# Designing an antibody Fv against AcpXL

The target is the acyl carrier protein AcpXL from Rhodobacterales.

Target sequence (residues cited without a prefix): MSDSVKDSIEDRVVAILAEQALLDPSEIRRDASPADLGVDSLGLVEVVFALEEAFDIQIPFNANDPAQKDAARPDFDISTVDSLVQAVKALVAAREQL

Starting Fv (heavy chain H:, light chain L:, each numbered sequentially): VH: EVQLVESGGGLVKPGGSLKLSCTASGFTFSEYFMSWVRQTPEKRLEWVAFIDPNNRIKYYPDTVKGRFTISRDNAENTLYLQMSSLKSEDTAIYYCARLPRPGLDYWGLGTTLTVSS VL: DIQMTQSPSSLSASLGGRVTITCKASQDIKNFLAWYQHKPGKGPRLLIHYASTLQPGIPSRFSGSGSGRDYSFSISNLEPEDVATYYCLQNLQLLSFGAGTKLELK

Modelled complex:
């Protein structure tokens, strides 16, 4: 059950990305960036909003820097699908400790 | 049918202010990012503002930041652009545009702003 | 910021002919490129998105291609209604327009 919950977070993040990218969830490579999947800077904003709503979290996303090039943010990393999944898991865990 | 109708353009002196409006119909306005884009007398297209569906995030290029404010009223299906400290280089046709993927799919007919002494 | 270099600035071509317009981006834009047609007194019209995908209702004589930094747009079998200014747009990071290409008939 706890592993299913963690897999559920990953599945939900992948589903949100897939919807934005107009891809099937099975096509979402864990090592791809959002841009590699066809998600532009405004699409990434939509993904962030969908994640905040889905998980009831506040994401430290700098919308003024769509590439997030200057954000050395270990708590929110968007360089790959996997790093995004891990960042969301960390934010969910931090919220639940409150 | 998607329609976007801009209004509020006119002749303004430098340093003046003007508010543009765009009324939307034929789609669920509250679900879309919206944009203002202008065409200069030199026929260049320049984006001037974006706004998210929920009025949380607004984007501006440096050329207008601090002088222009984009806003929306989802209950009235209306997009706004408040312009202040107007300069002659702000003279343009201003278009309202809808912003789904893939980019700006529907544009209005434009409203003309002239900033002249 | 991503700069778009569009060429040529103007074209003159004959009915039934073919023209090609190019846009070069200052960095890889990963096919996040659109082409617009603009006629005076009207709003710009989206023709092609994602470098090569035709919008619904746009004739197949319009086409787009390219990748990375280099993109092309072509009109075949030119018709009088194709007289317009054409713009490329990158939409990977916000928006940047090309300078436009004015198409005229001979």
């Amino acid at each position: 059950m706890s592993d299913s919950v963690k897999d559920s977070i990953e599945d939900r993040v992948v589903a949100i990305l897939a919807e934005q990218a107009l891809l099937d969830p099975s096509e979402i490579r864990r090592d791809a960036s959002p841009a590699d999947l066809g998600v532009d800077s405004l699409g990434l904003v939509e993904v962030v909003f969908a994640l905040e709503e889905a998980f009831d979290i506040q994401i430290p996303f700098n919308a003024n820097d769509p590439a997030q090039k200057d954000a050395a943010r270990p708590d929110f990393d968007i360089s790959t699908v996997d790093s995004l999944v891990q960042a969301v898991k960390a934010l969910v865990a931090a919220r639940e400790q409150l | 049918e998607v329609q976007l109708v801009e209004s509020g353009g006119g002749l303004v002196k430098p340093g003046g202010s003007l508010k543009l409006s765009c009324t939307a119909s034929g789609f669920t306005f509250s679900e879309y990012f919206m944009s203002w884009v202008r065409q200069t007398p030199e026929k260049r297209l320049e984006w001037v503002a974006f706004i998210d569906p929920n009025n949380r995030i607004k984007y501006y290029p440096d050329t207008v930041k601090g002088r222009f404010t984009i806003s929306r009223d989802n209950a009235e299906n209306t997009l706004y652009l408040q312009m202040s400290s107007l300069k002659s280089e702000d003279t343009a046709i201003y278009y309202c545009a809808r912003l789904p993927r893939p980019g700006l799919d529907y544009w209005g007919l434009g409203t003309t702003l002239t900033v002249s002494s | 910021d991503i700069q778009m270099t569009q060429s040529p600035s103007s074209l003159s071509a004959s009915l039934g002919g073919r023209v090609t317009i190019t846009c070069k981006a200052s960095q890889d834009i990963k096919n996040f490129l659109a082409w617009y047609q603009h006629k005076p007194g009207k709003g710009p019209r989206l023709l092609i998105h994602y470098a090569s995908t035709l919008q619904p209702g746009i004739p197949s004589r319009f086409s787009g291609s390219g990748s990375g930094r280099d993109y092309s747009f072509s009109i075949s079998n030119l018709e009088p209604e194709d007289v317009a200014t054409y713009y490329c747009l990158q939409n990977l990071q916000l928006l940047s327009f090309g300078a436009g290409t004015k198409l005229e008939l001979k």

All structures and binding effects here are computed rather than measured.

## H:R to K at position 56, L:N to F at position 91

Versus the starting Fv, our first baseline, this design is predicted to bind worse. In the baseline, H:R56 in CDR-H2 rests against F49, and L:N91 in CDR-L3 grazes D40. A bulky ring may fit poorly beside that aspartate, but the design yields no reliable pose to check.

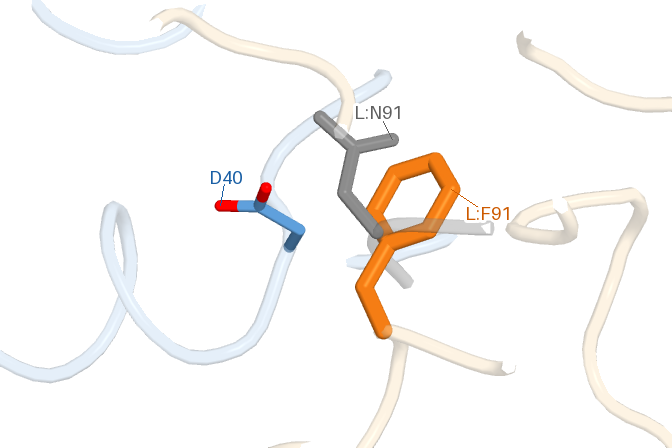
L:N to F at position 91 near D40, with the old side chain gray, the new one orange and target residues blue. Dashes in these pictures mark polar contacts in a single prediction; the text goes by what most predictions agree on, which may be fewer bonds.

## H:R to S at position 101, L:L to A at position 92

If this pair is tested, it is expected to come out behind the baseline. H:R101 in CDR-H3 forms a salt bridge with E46, which serine cannot reproduce. L:L92 in CDR-L3 hydrogen-bonds to S41 through its backbone, as alanine could in principle. No dependable pose emerges, so either replacement could be responsible.

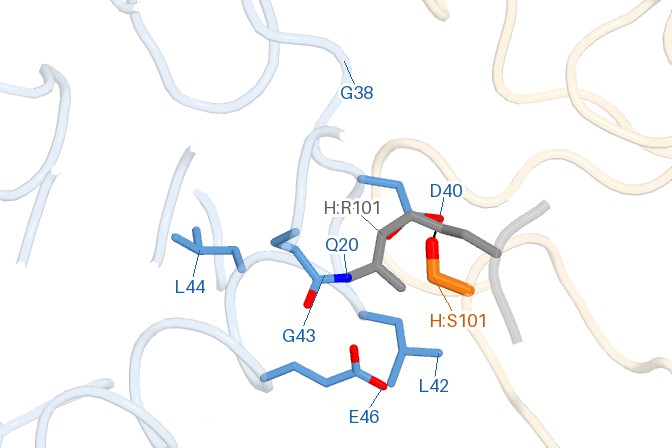
H:R to S at position 101, with Q20, D40 and E46.

## L:F to Q at position 32, L:L to I at position 94

These replacements seem to diminish predicted affinity. L:F32 in CDR-L1 lies against the target loop of G38, V39 and D40, while the L:L94 backbone in CDR-L3 bonds to S41. Glutamine gives up the flat ring covering that loop, a plausible cost, though the new pose is uncertain.

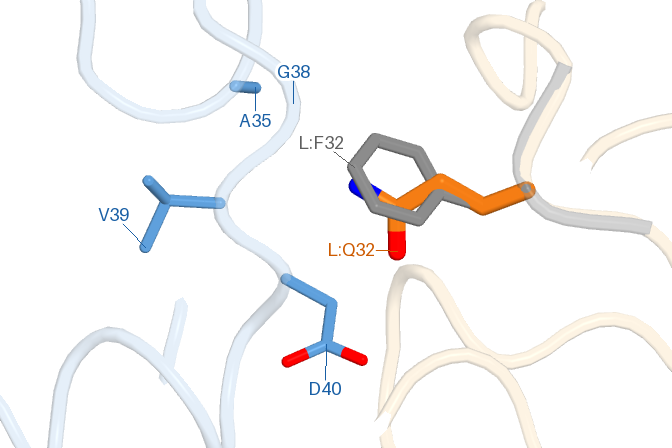
L:F to Q at position 32, overlaid on the baseline pose beside G38, V39 and D40.

## H:N to K at position 54, L:F to Y at position 32

The short version for this pair: much better predicted binding. H:N54 in CDR-H2 has no steady contact, whereas the longer lysine reaches F49. L:Y32 keeps a ring against G38 and D40 and adds a hydrogen bond to the G38 backbone, presumably through its hydroxyl.

The pose also shifts. H:R56 gains a hydrogen bond to the I59 backbone, and H:I57 meets V45 and F61. Meanwhile H:F33 leaves E46, and H:Y59 loses its L42 contact and its bond to A63. Either replacement could drive the gain, and both enter the new baseline.

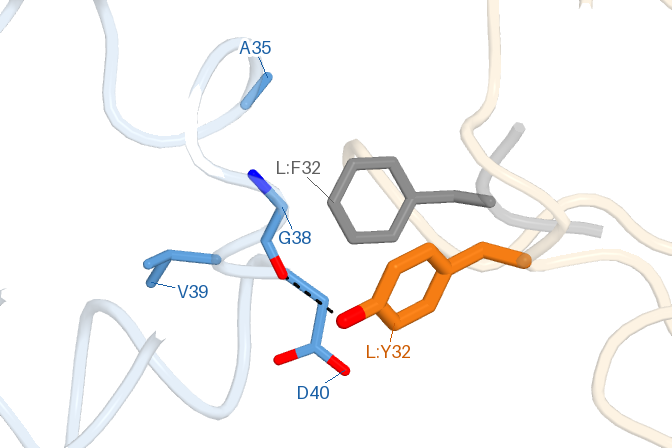
L:F to Y at position 32, with G38, V39 and D40.

## H:P to T at position 100, H:R to H at position 101

Versus the baseline, this CDR-H3 design is predicted to bind better. H:R101, which now forms salt bridges with both D40 and E46, gives way to a histidine that hydrogen-bonds to both and still touches L42. H:T100 only brushes L42, as proline does, and H:Y59 loses contact with V45. A compact polar ring may suit this acidic spot, or removing proline may relax the loop. Both replacements carry forward.

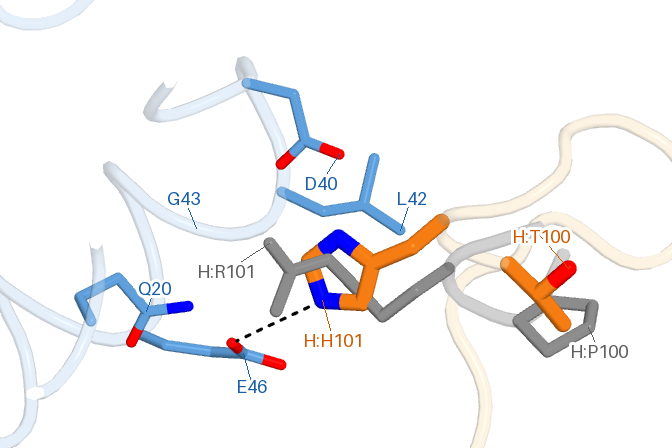
H:P to T at position 100 and H:R to H at position 101, with D40, L42 and E46.

## H:Y to D at position 59, L:L to I at position 92

If tested, this design is expected to fall far behind the baseline. H:Y59 in CDR-H2 packs against F61, but aspartate hardly reaches it and brings charge to a hydrophobic surface. L:I92 keeps leucine's contacts with A35, G38 and D40 but loses the backbone bond to S41. The bond from H:H101 to E46 also disappears.

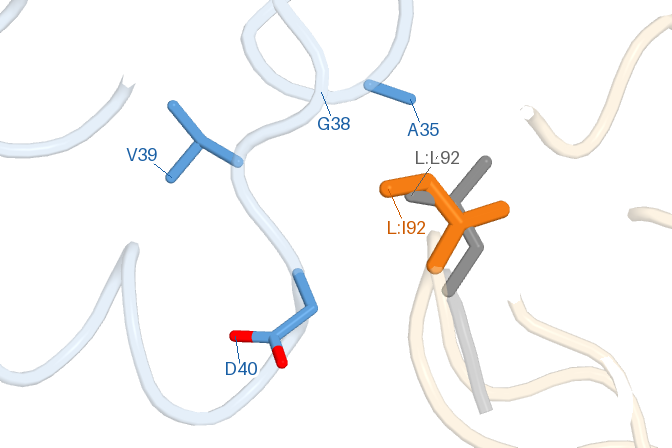
L:L to I at position 92, with A35, G38 and D40.

## H:R to L at position 56, H:I to L at position 57

The two leucines seem to lower modelled affinity. H:L56 still touches F49 and gains a backbone bond to Q68, but gives up arginine's salt bridge with E52 and hydrogen bond to I59. H:L57 retains V45, F49 and F61 and adds N62, while H:H101 loses its bond to E46. With packing preserved, the lost polar contacts are the likelier cause.

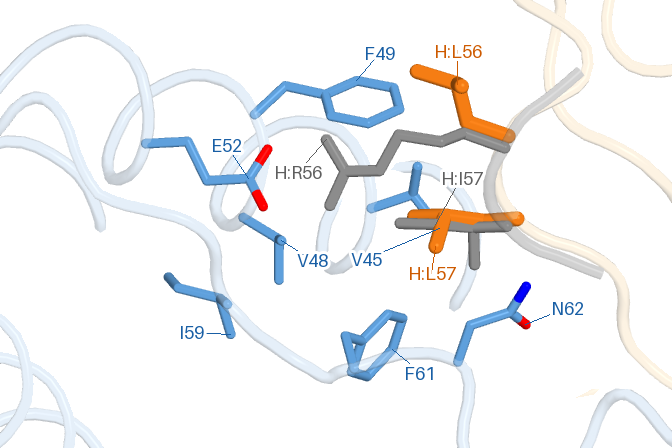
H:R to L at position 56 and H:I to L at position 57, with F49, E52, I59 and F61.

## H:F to Y at position 33, H:R to S at position 56

The short version here: much worse predicted binding. H:F33 in CDR-H1 sits on L42 and V45, a nonpolar patch where a hydroxyl may be hard to bury. Serine also lacks the reach and charge of H:R56. The design has no trustworthy pose, so both explanations are tentative.

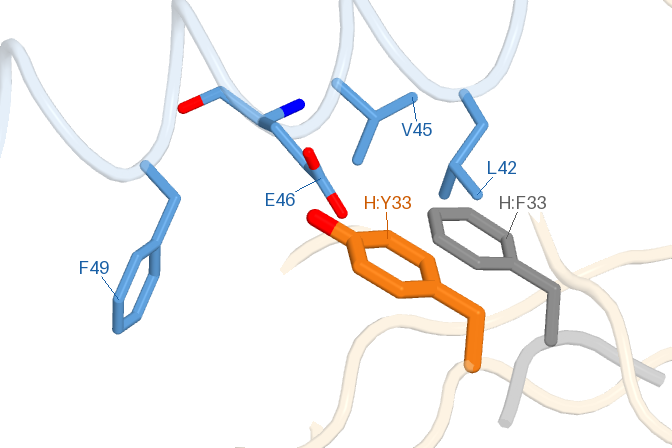
H:F to Y at position 33, with L42 and V45.

## H:F to R at position 33, H:I to L at position 57

Against the baseline, this pair is computed to bind far worse. No convincing pose remains. Arginine would put a charge where H:F33 meets L42 and V45, which looks more disruptive than reshaping H:I57, although leucine there is never tried alone.

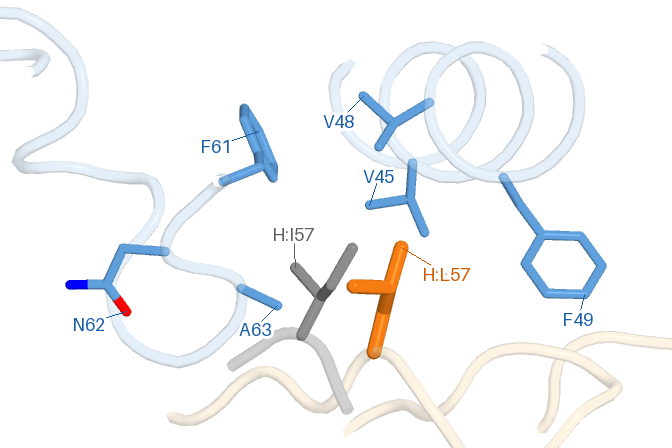
H:I to L at position 57, with V45, F49 and F61.

## H:D to I at position 52, H:L to Y at position 99

In a test, this design is predicted to trail the baseline by a wide margin. H:D52 in CDR-H2 touches F49, and H:L99 in CDR-H3 touches L42. Tyrosine may crowd L42, or isoleucine may disturb CDR-H2, but the complex is too uncertain to tell.

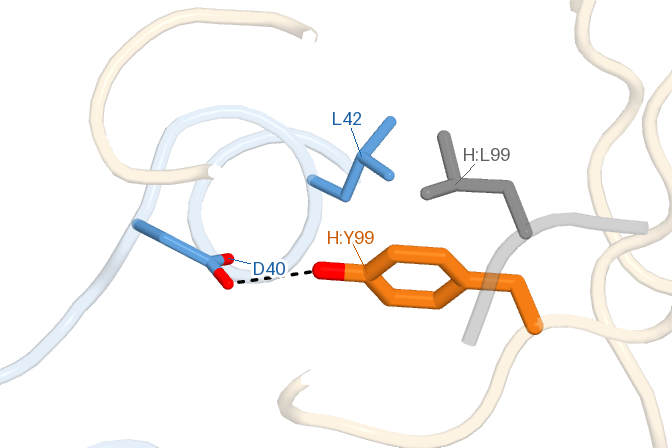
H:L to Y at position 99, with D40 and L42.

## H:H to N at position 101, L:L to R at position 92

These replacements appear to cut predicted affinity sharply. Asparagine may be too short to span D40 and E46 as H:H101 does, and arginine may not fit where L:L92 lies against A35, G38 and D40. There is no reliable pose to support either idea.

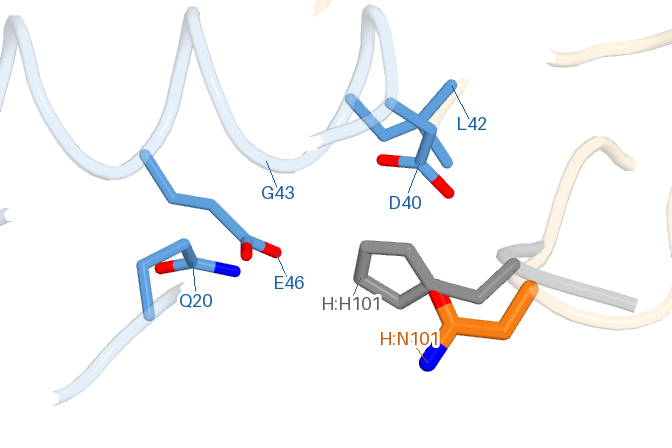
H:H to N at position 101, overlaid on the baseline pose beside D40, L42 and E46.

## H:P to E at position 102, L:L to F at position 95

In short: little change in predicted binding. Neither H:P102 nor H:E102 in CDR-H3 holds a steady contact, and L:F95 in CDR-L3 merely skims L42, where leucine makes no lasting contact. Elsewhere, H:F50 gains contact with S41 and H:H101 loses its bond to E46, so that bond may be dispensable. The baseline stays.

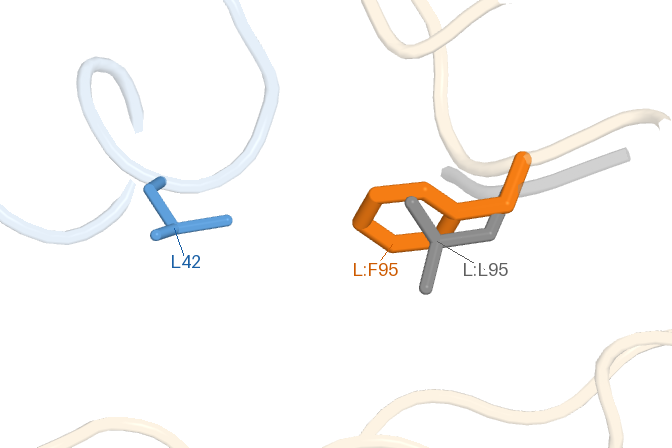
L:L to F at position 95, with L42.

## H:K to G at position 54, H:T to I at position 100

Versus the baseline, this design is modelled to bind worse. Glycine removes the contact between H:K54 and F49, while H:I100, like threonine, scarcely meets L42. H:F50 picks up S41. The lost F49 packing, or a floppier CDR-H2, may explain the decline, though isoleucine could contribute.

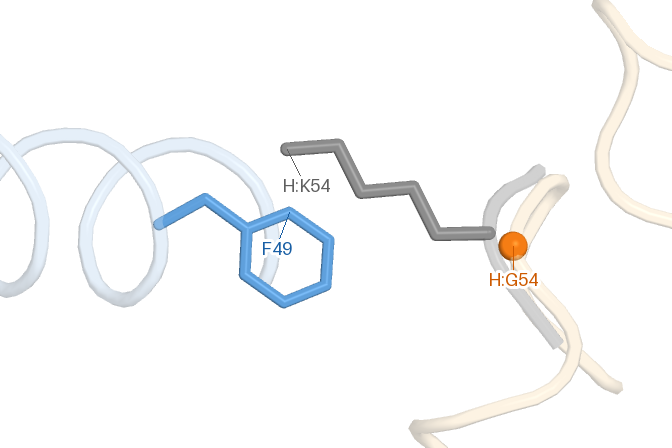
H:K to G at position 54, with F49.

## H:T to L at position 100, L:L to V at position 92

If this pair is tested, it is expected to land far behind the baseline. H:T100 has little target contact, whereas L:L92 both packs and bonds to S41. Valine, like isoleucine earlier, branches close to the backbone and might strain that bond. Without a credible pose, a disturbed CDR-H3 is also possible.

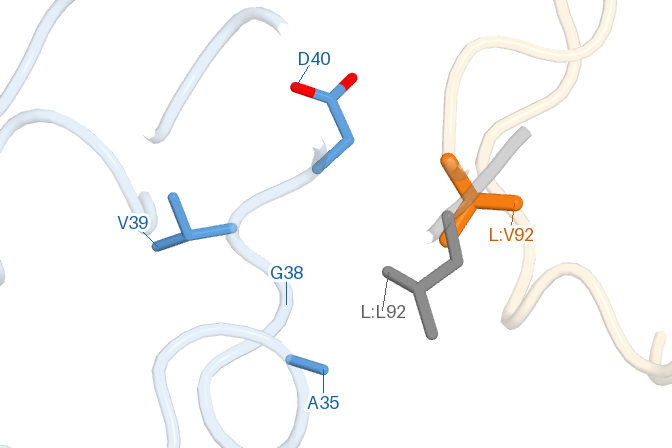
L:L to V at position 92, with A35, G38 and D40.

## H:D to E at position 52, H:I to V at position 57

These replacements seem to leave predicted affinity about intact. The longer H:E52 keeps F49 and adds V45, while the shorter H:V57 keeps F49 but loses V45 and F61. H:Y59 also gains V45, so gains and losses may cancel. Neither replacement is kept.

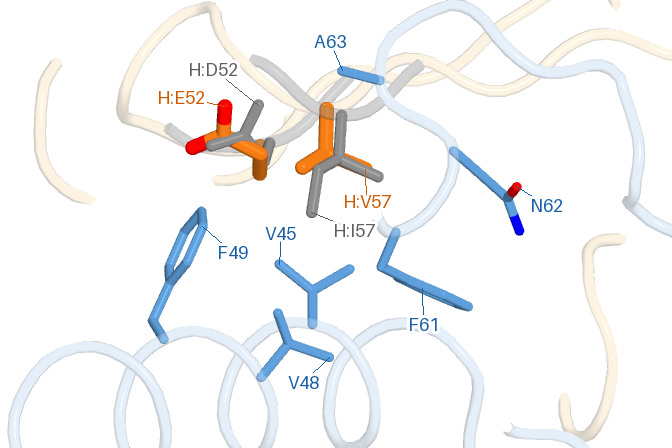
H:D to E at position 52 and H:I to V at position 57, with V45, F49 and F61.

## The final design and what the predictions favor

The best design is the fifth, carrying H:K54, H:T100, H:H101 and L:Y32. It is predicted to bind far better than the start, with moderate confidence in its modelled interface.

Final sequence: VH: EVQLVESGGGLVKPGGSLKLSCTASGFTFSEYFMSWVRQTPEKRLEWVAFIDPKNRIKYYPDTVKGRFTISRDNAENTLYLQMSSLKSEDTAIYYCARLTHPGLDYWGLGTTLTVSS VL: DIQMTQSPSSLSASLGGRVTITCKASQDIKNYLAWYQHKPGKGPRLLIHYASTLQPGIPSRFSGSGSGRDYSFSISNLEPEDVATYYCLQNLQLLSFGAGTKLELK

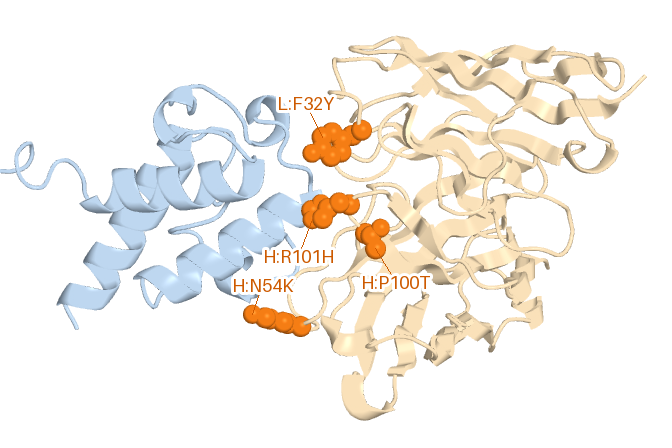
The final complex, with the target pale blue, the binder pale orange and changed side chains as orange spheres.

On the target's hydrophobic patch of L42, V45, F49 and F61, the predictions favor nonpolar or aromatic side chains: H:F33, H:I57, H:Y59 and H:L99. Beside F49 they favor the long H:K54 and H:R56, the latter also pairing with the target's E52 and the I59 backbone.

On the polar side, they favor hydrogen bonds: H:H101 to D40 and E46, L:Y32 to the G38 backbone, and the L:L92 and L:L94 backbones to S41.

They argue against adding polarity at H:F33 or H:Y59, shortening H:K54 or H:R56, removing the ring of L:Y32, and replacing L:L92. Because every design changes two residues, these preferences for single positions remain inferences.